# Side-chain substitutions in a minibinder against a Mycobacterium simiae thioesterase domain-containing protein

The target is a thioesterase domain-containing protein from Mycobacterium simiae.

Target sequence: MGRLGTGEAMNDETDADGVKKFVEKCQVYFDDLDAFGMFYHGRYLALIDRAFFACVWRLGFTPGHEDLHQVVRETNLVFIEPIRQIGDVDVIFWASRVGRSSALFDFVVKSAAGEHVRGSRSVIKFDPATGRSKPWGEKIRAVFDPGSDDPKQ

Starting minibinder sequence: MPWWEFNREPRELAKKVLRENLEAFQRQNPSGAERKRIKKLYKAKMKEAKRLFRMAEAVRRAQ

A model of the two together, with the target as the first chain:
């Protein structure tokens, strides 16, 4: 009953706890490899940024959407196994916590060879006019905070 | 123990991985310009790996 024409929807899923997980396919380029043939560890932040923006644009956020006015407060990475092969990797991410103006996104980077990195990124939405934090809108909650912001209500 | 002593042949592993990825890139049928660019980059990475191995060996011997 799956709709095979929606590749983004095929990879996204909701787990047993109701957490919506999103999958973005990204590319590892030869340029990303260091002199030891491993994905340079410093490029993971950019890889995760690309995956995040690809996802939110796929889900209908415009580049100027106010919920995308956010800053990274903290990023944590655990390196499990180096990426040693160019080509496809998956960045899997989900919001493990959505607060009033903050959110914690967890992620996993994996390929056909297995898991490479696990990590988390905490962000804070801000109002560019005041420089202060600002509550998340309904769209972010409907997308990432499972079950609590159903717009059908 | 340094990871390169534990692995015994870390320079050879790096060379193998870089060569395999150059071959994988070439199988994607890139343009001639991209072939030249990536081959130059490959050679630079091989040279850097050699330099880093020599630095690590020099540090080891100084202890």
């Amino acid at each position: 009953m799956g709709r095979l024409g929606t590749g983004e929807a095929m990879n996204d899923e909701t787990d047993a706890d109701g957490v919506k997980k999103f999958v973005e396919k990204c590319q590892v380029y030869f340029d990303d490899l260091d002199a030891f043939g491993m994905f340079y560890h410093g490029r993971y932040l950019a890889l995760i940024d690309r995956a995040f923006f690809a996802c939110v644009w796929r889900l209908g956020f415009t580049p100027g959407h106010e919920d995308l006015h956010q800053v990274v407060r903290e990023t944590n990475l655990v390196f499990i196994e180096p990426i040693r092969q160019i080509g496809d990797v998956d960045v899997i991410f989900w919001a493990s916590r959505v607060g009033r103006s903050s959110a914690l996104f967890d992620f996993v980077v994996k390929s056909a060879a297995g898991e490479h990195v696990r990590g988390s990124r905490s962000v804070i939405k801000f109002d560019p006019a005041t420089g202060r934090s600002k509550p998340w809108g309904e769209k972010i909650r409907a997308v990432f905070d499972p079950g609590s912001d159903d717009p059908k209500q | 123990m340094p990871w390169w002593e534990f692995n015994r042949e870390p320079r050879e592993l790096a060379k193998k991985v870089l060569r395999e990825n150059l071959e994988a890139f070439q199988r994607q049928n890139p343009s001639g310009a991209e072939r030249k660019r990536i081959k130059k980059l490959y050679k630079a990475k091989m040279k850097e790996a050699k330099r880093l191995f020599r630095m690590a060996e020099a540090v080891r011997r100084a202890q």

All structures are computed, and each effect comes from comparing predicted interfaces rather than from measurement.

## 1. W3Y + Q26M + A49S

In the binder, loop residue W3 and helix 1 residue Q26 make no steady target contact, while A49 in helix 2 rests against target A35. Predicted binding after these substitutions is, tentatively, unchanged, and the starting design remains the incumbent.

Y3 and M26 stay clear of the target. S49 keeps the packing and adds a hydrogen bond to the A35 backbone, without evident benefit.

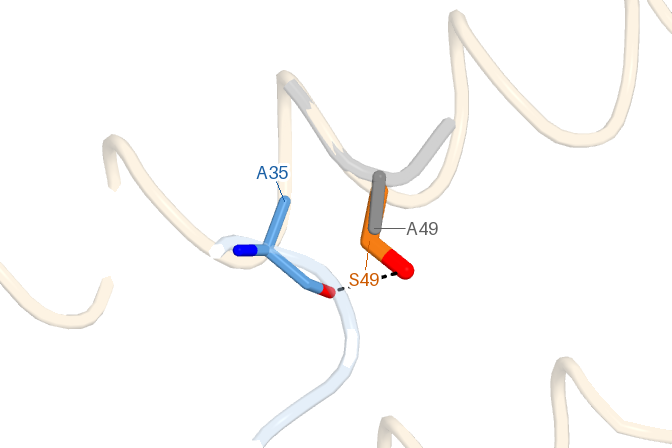
A49S beside target A35, with the old side chain gray, the new one orange and target residues blue. In every panel, a dashed line is a polar contact in that particular model; the discussion ignores those that don't recur across predictions.

## 2. N21S + F25Y + A62R

Binder N21, in helix 1, packs against target F30, L33 and I86 and hydrogen-bonds to the backbone of R84 and I86. Binder F25 grazes target I86, and A62 in helix 2 has no steady contact. Frankly, the modelled variant looks like a large step backward.

No reliable binding arrangement emerges. Serine may be too short to reproduce the asparagine's hydrogen bonds, although the accompanying substitutions could contribute.

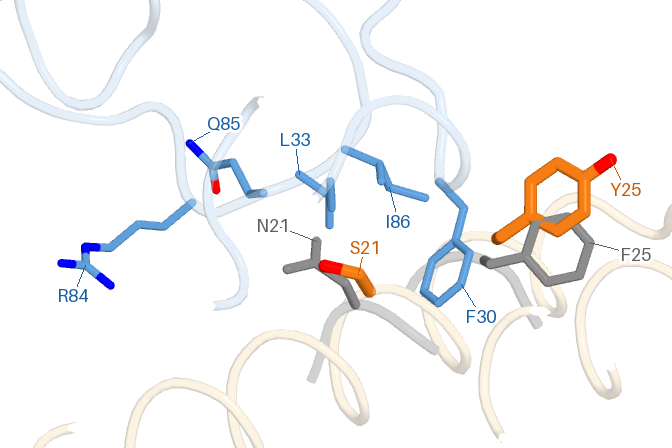
N21S and F25Y with target F30, L33, R84, Q85 and I86.

## 3. L13N + N21Y + E48V

Here the hydrogen-bonding N21 changes together with binder L13, which has no steady contact from helix 1, and E48, which lies against target A35 from helix 2. What the combination produces is much weaker predicted binding.

The variant cannot be placed on the target with confidence. A tyrosine ring plausibly crowds a site suited to a compact amide, but its effect is not isolated.

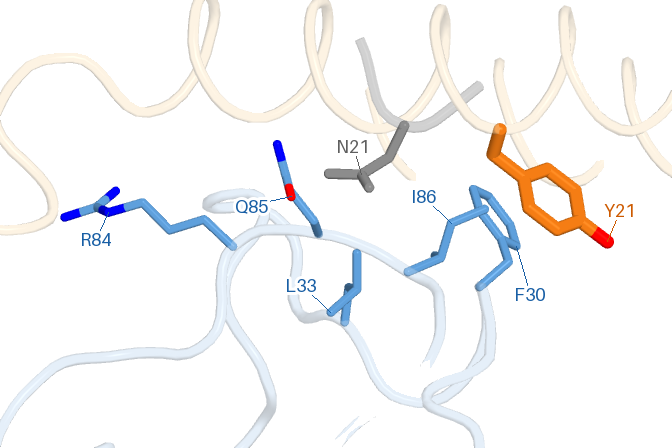
N21Y with target F30, L33, R84, Q85 and I86.

## 4. A49S

Binder A49, which touches target A35, now changes alone. The modelled interface is plausibly as stable as before, and the substitution is not retained.

Serine again bonds to the A35 backbone while preserving the packing. The cost of taking a hydroxyl out of water may offset what the bond provides.

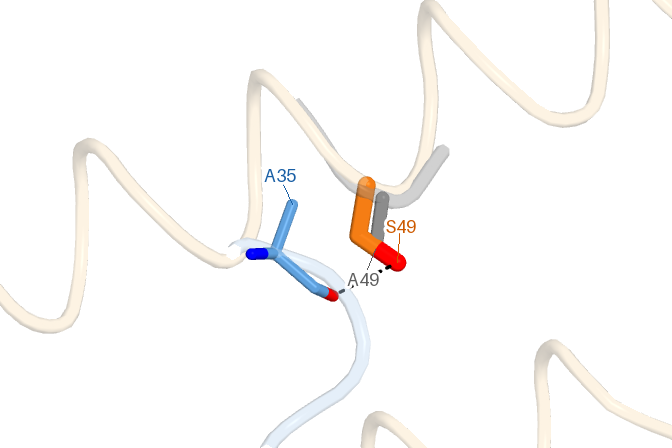
A49S next to target A35.

## 5. I38Q

Binder I38, in helix 2, packs against the ring of F30 on a target helix. The I38Q variant is predicted to lose much of its affinity.

Its position on the target becomes uncertain. Because this substitution stands alone, it shows that position 38 matters, probably because a polar amide replaces hydrocarbon poorly against an aromatic ring.

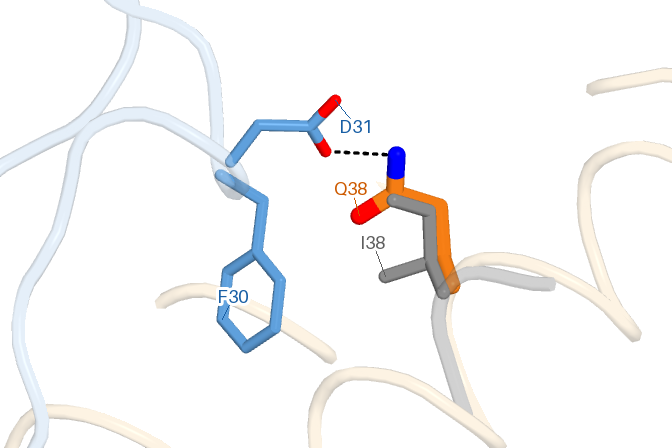
I38Q near target F30 and D31.

## 6. P10E

Binder P10 lies in helix 1 and makes no steady target contact. The P10E variant is predicted to be a far better binder than the incumbent, and replaces it.

E10 has no steady contact either, but binder M1 and F6 now pack against target F36, and binder L13 against target R84. The effect appears indirect: removing proline's backbone constraint may let the N-terminal segment settle onto the target.

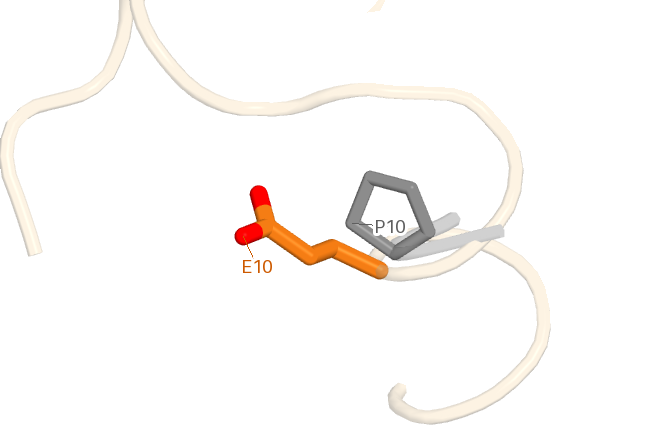
P10E, with no target residue close enough to be drawn.

## 7. L22W + R37V + L41Y

Binder L22, in helix 1, brushes target F30. In helix 2, R37 forms a salt bridge with target D31, and L41 packs against F30 and D31. Predicted binding after these substitutions is, tentatively, much reduced.

W22 reaches F30 and Y41 keeps both of the leucine's partners, but the salt bridge disappears. Binder K45 also shifts toward target D34 and A35, giving up F30 and its hydrogen bond to the L33 backbone. The added aromatic bulk seems not to repay the lost polar interactions.

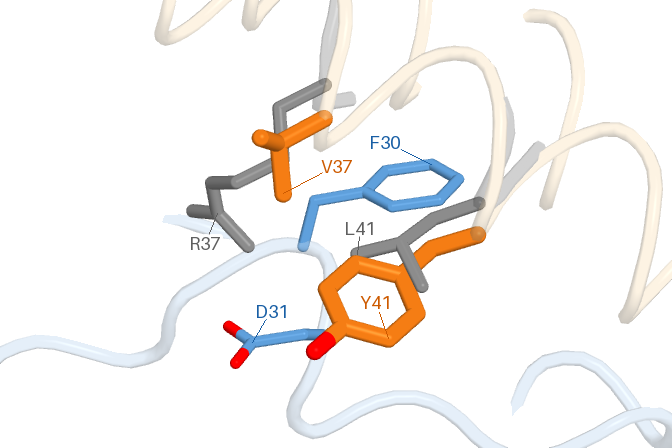
L41Y and R37V with target F30 and D31.

## 8. W3Q + I38G + L41I

In the incumbent, binder W3 only skims target F36, I38 packs against target F30, and L41 against both F30 and D31. The modelled variant looks, frankly, like a major setback.

Q3 and I41 keep their predecessors' contacts, whereas G38 scarcely meets F30. Binder L22 and F25 move onto that ring, and L18 loses target L33. Glycine may both leave a gap and loosen helix 2, though the loss belongs to the combination.

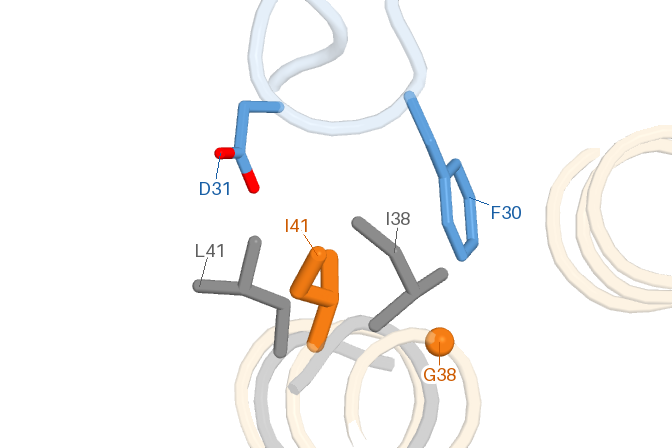
L41I and I38G with target F30 and D31.

## 9. L22F

Binder L22 makes only glancing contact with target F30. What L22F produces is essentially unaltered predicted binding, so leucine stays.

F22 does pack against F30. Since binder N21, I38, L41, Y42 and K45 already surround that ring, further coverage may add little.

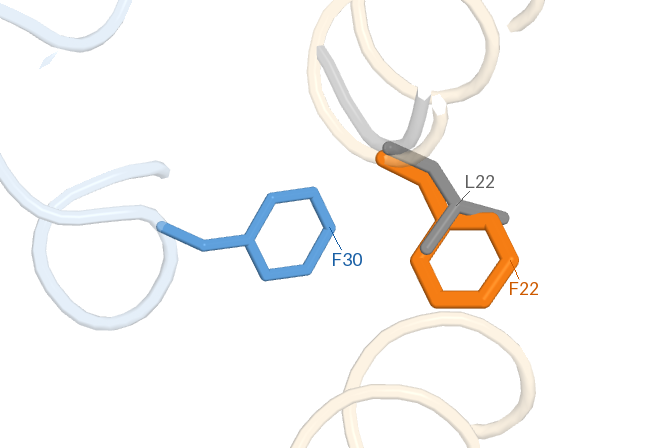
L22F beside target F30.

## 10. F6Y + V17A + I38V

Binder F6, in the N-terminal loop, touches target F36; V17, in helix 1, touches target G37 and R84; and I38 touches target F30. The modelled interface after these substitutions is plausibly less stable.

Y6 and V38 keep their partners, but A17 no longer reaches R84, and binder A24 loses target I86. Shortening hydrophobic side chains probably loosens the fit, although no single substitution can be blamed.

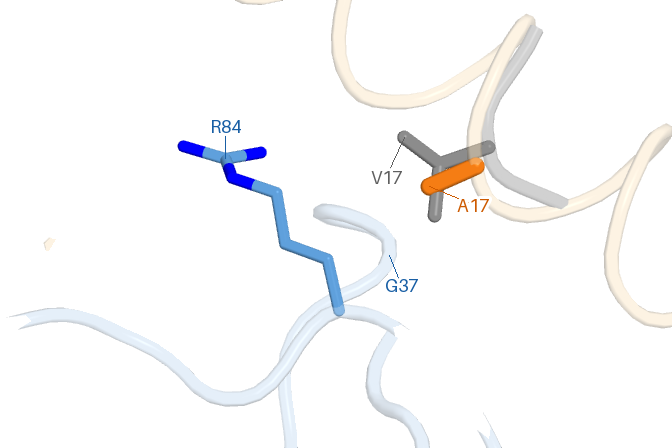
V17A with target G37 and R84.

## 11. W3L + A24L + A49S

Binder W3 lightly contacts target F36, A24 in helix 1 packs against target I86, and A49 against target A35. The variant is expected to gain affinity, and becomes the incumbent with all three substitutions.

L3 has no steady contact, L24 spans target Q85 and I86, and S49 bonds to the A35 backbone. As A49S was neutral earlier, the leucine's greater reach over the target loop is an attractive explanation, but neither A24L nor W3L is tested alone.

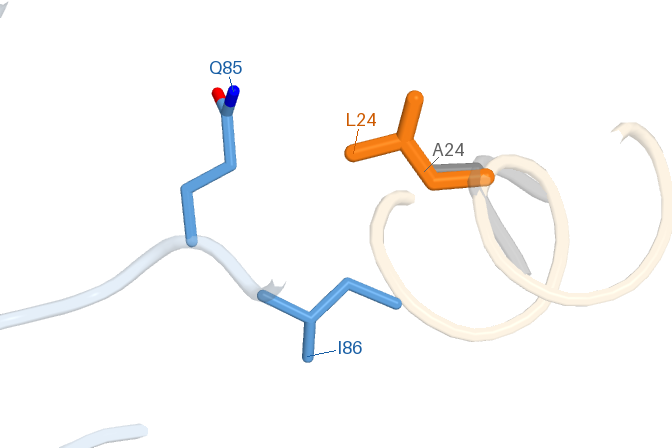
A24L with target Q85 and I86.

## 12. L24F

Binder L24 covers target Q85 and I86. The L24F variant is predicted to bind about as well as the incumbent, which is kept.

F24 packs against I86 but not Q85. This suggests that either large hydrophobic side chain serves here, and that the Q85 contact is dispensable.

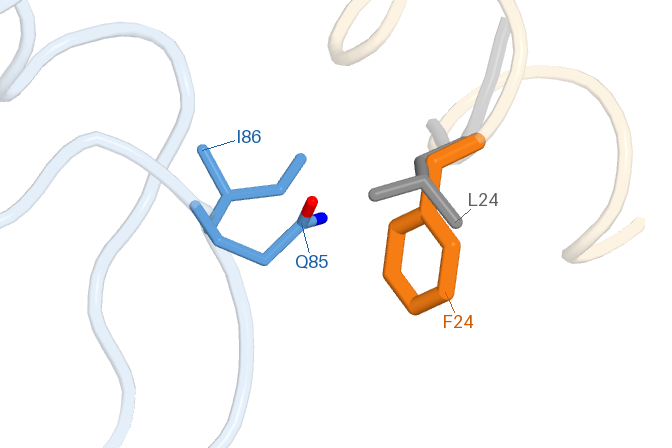
L24F with target Q85 and I86.

## 13. R37Q

Binder R37 pairs with the carboxylate of target D31. Predicted binding after R37Q is, tentatively, reduced.

Q37 makes no steady target contact. Shorter and uncharged, glutamine cannot form the salt bridge, which likely explains this decline and part of that seen with valine in variant 7.

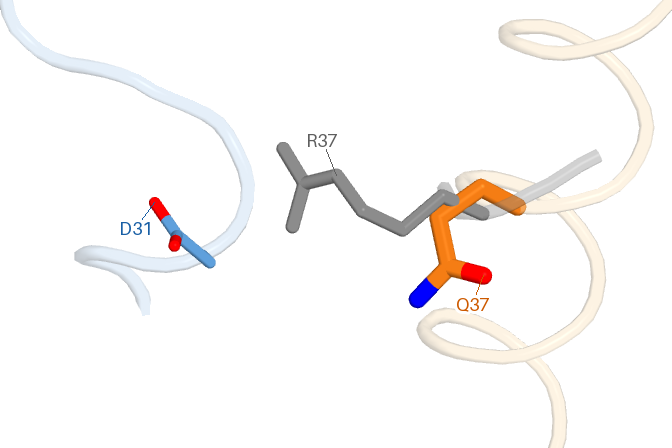
R37Q near target D31.

## 14. A14Y + L18F + L24F

Along binder helix 1, A14 sits against target F36, L18 against L33 and G37, and L24 against Q85 and I86. In candid terms, the prediction looks like a long step backward.

No dependable complex is obtained. L24F alone was tolerated, so suspicion falls on the rings at positions 14 and 18, which may not fit where the helix runs close to the target loop.

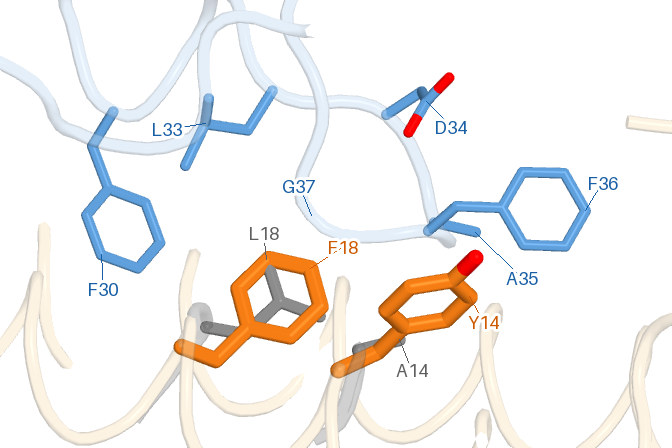
L18F and A14Y with target F30, L33, D34, A35, F36 and G37.

## 15. L18N + N21K + I38S

Binder L18 packs against target L33 and G37, and I38 against F30. Binder N21 retains its backbone hydrogen bonds and touches target F30, L33, Q85 and I86. What these substitutions produce is far weaker predicted binding.

The variant finds no convincing placement. Hydrophobic contacts turn polar while a long, charged lysine replaces the amide, and any of these changes could be responsible.

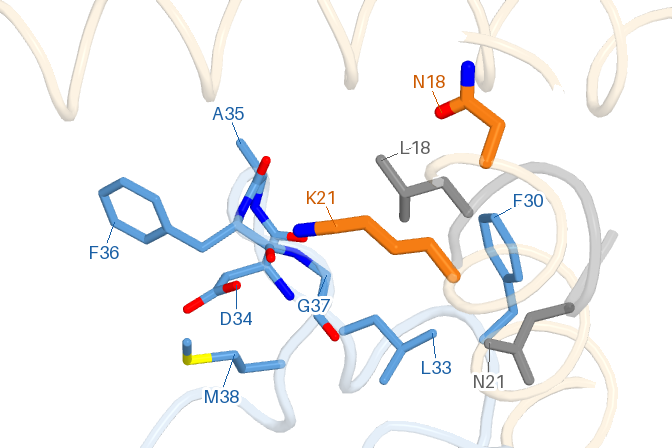
N21K and L18N, with the variant laid onto the earlier design's pose, beside target F30 and L33 through M38.

## 16. N21D + E48K + L52P

Binder N21 bonds to the backbone of target R84 and I86, while in helix 2, E48 touches target A35 and L52 touches F36. The modelled interface after these substitutions is plausibly far less stable.

The binding geometry is left unresolved. Aspartate resembles asparagine in shape but carries a charge and cannot donate a side-chain hydrogen bond. Proline could also disrupt helix 2, and the charge reversal at position 48 further obscures the cause.

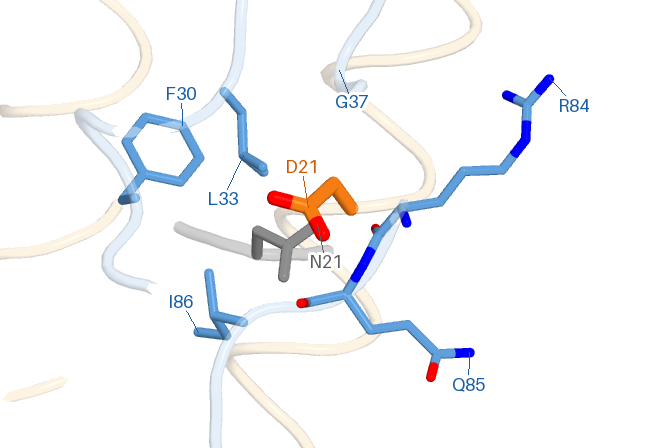
N21D with target F30, L33, G37, R84, Q85 and I86.

## 17. S49P

Binder S49 packs against target A35 and hydrogen-bonds to its backbone. The S49P variant is expected to lose a great deal of affinity.

P49 still touches A35, but the hydrogen bond is gone and binder K45 no longer packs against target L33. Alanine also lacks that bond and performed like serine, so distortion of helix 2 by proline is the likelier cause.

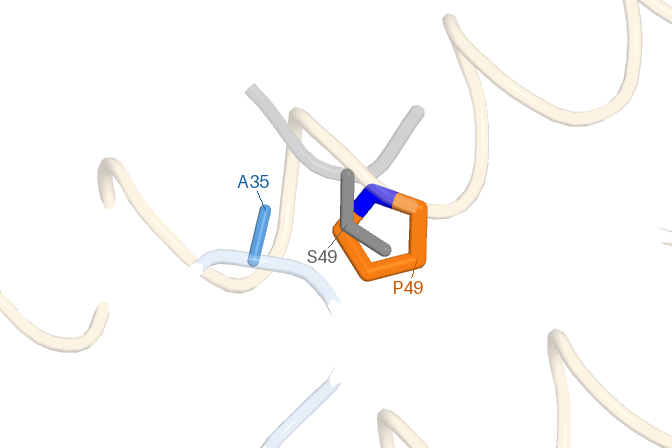
S49P beside target A35.

## 18. F6A

Binder F6 lies against target F36. The F6A variant is predicted to be a worse binder than the incumbent.

A6 has no steady contact, binder M1 leaves target F36, and binder L13 leaves target R84. Binder F53 now meets F36 without making up the difference. The contacts lost are those that appeared with P10E, suggesting that the F6 ring helps hold the N-terminal segment in place.

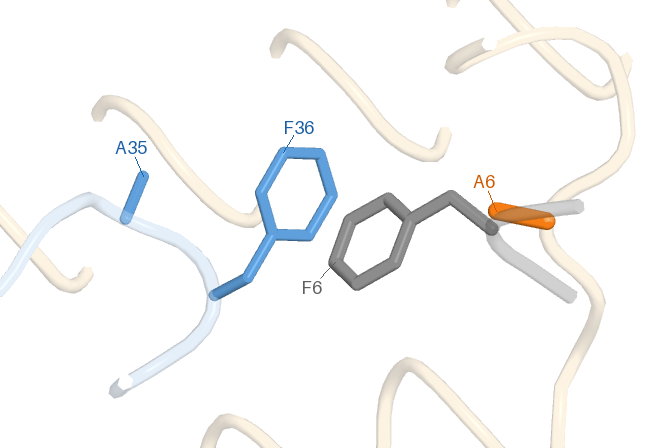
F6A near target A35 and F36.

## The best design and what the target favors

The best design is variant 11, which carries W3L + P10E + A24L + A49S. Its interface is confidently modelled, and it is predicted to bind far better than the starting design.

Final sequence: MPLWEFNREERELAKKVLRENLELFQRQNPSGAERKRIKKLYKAKMKESKRLFRMAEAVRRAQ

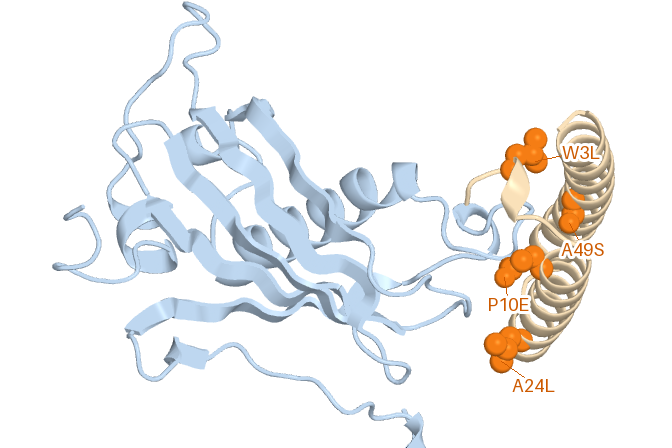
The whole final complex, with the target pale blue, the binder pale orange and side chains that differ from the start as orange spheres.

The predictions favor a binder that covers target F30 and F36 with hydrophobic side chains and makes well-placed polar contacts nearby. Around F30, they favor isoleucine at binder position 38, supported by L41, Y42 and K45, with arginine at 37 to pair with target D31. Around F36, they favor an aromatic residue at binder position 6, alongside M1, A14 and L52. Glutamate in place of proline at position 10 appears to allow that N-terminal packing.

Against the target's R84 to I86 loop, the favored binder residues are asparagine at 21 for backbone hydrogen bonds, valine at 17, and leucine or phenylalanine at 24. Every replacement of N21 fares badly, though always alongside other substitutions. Binder position 49, facing target A35, accepts alanine or serine.

The predictions most clearly disfavor glutamine at binder position 38, loss of the charge at 37, proline at 49 and removal of the ring at 6. With less certainty, they disfavor bulky rings at 14 and 18, where alanine and leucine fit closely against the target's L33 to G37 loop.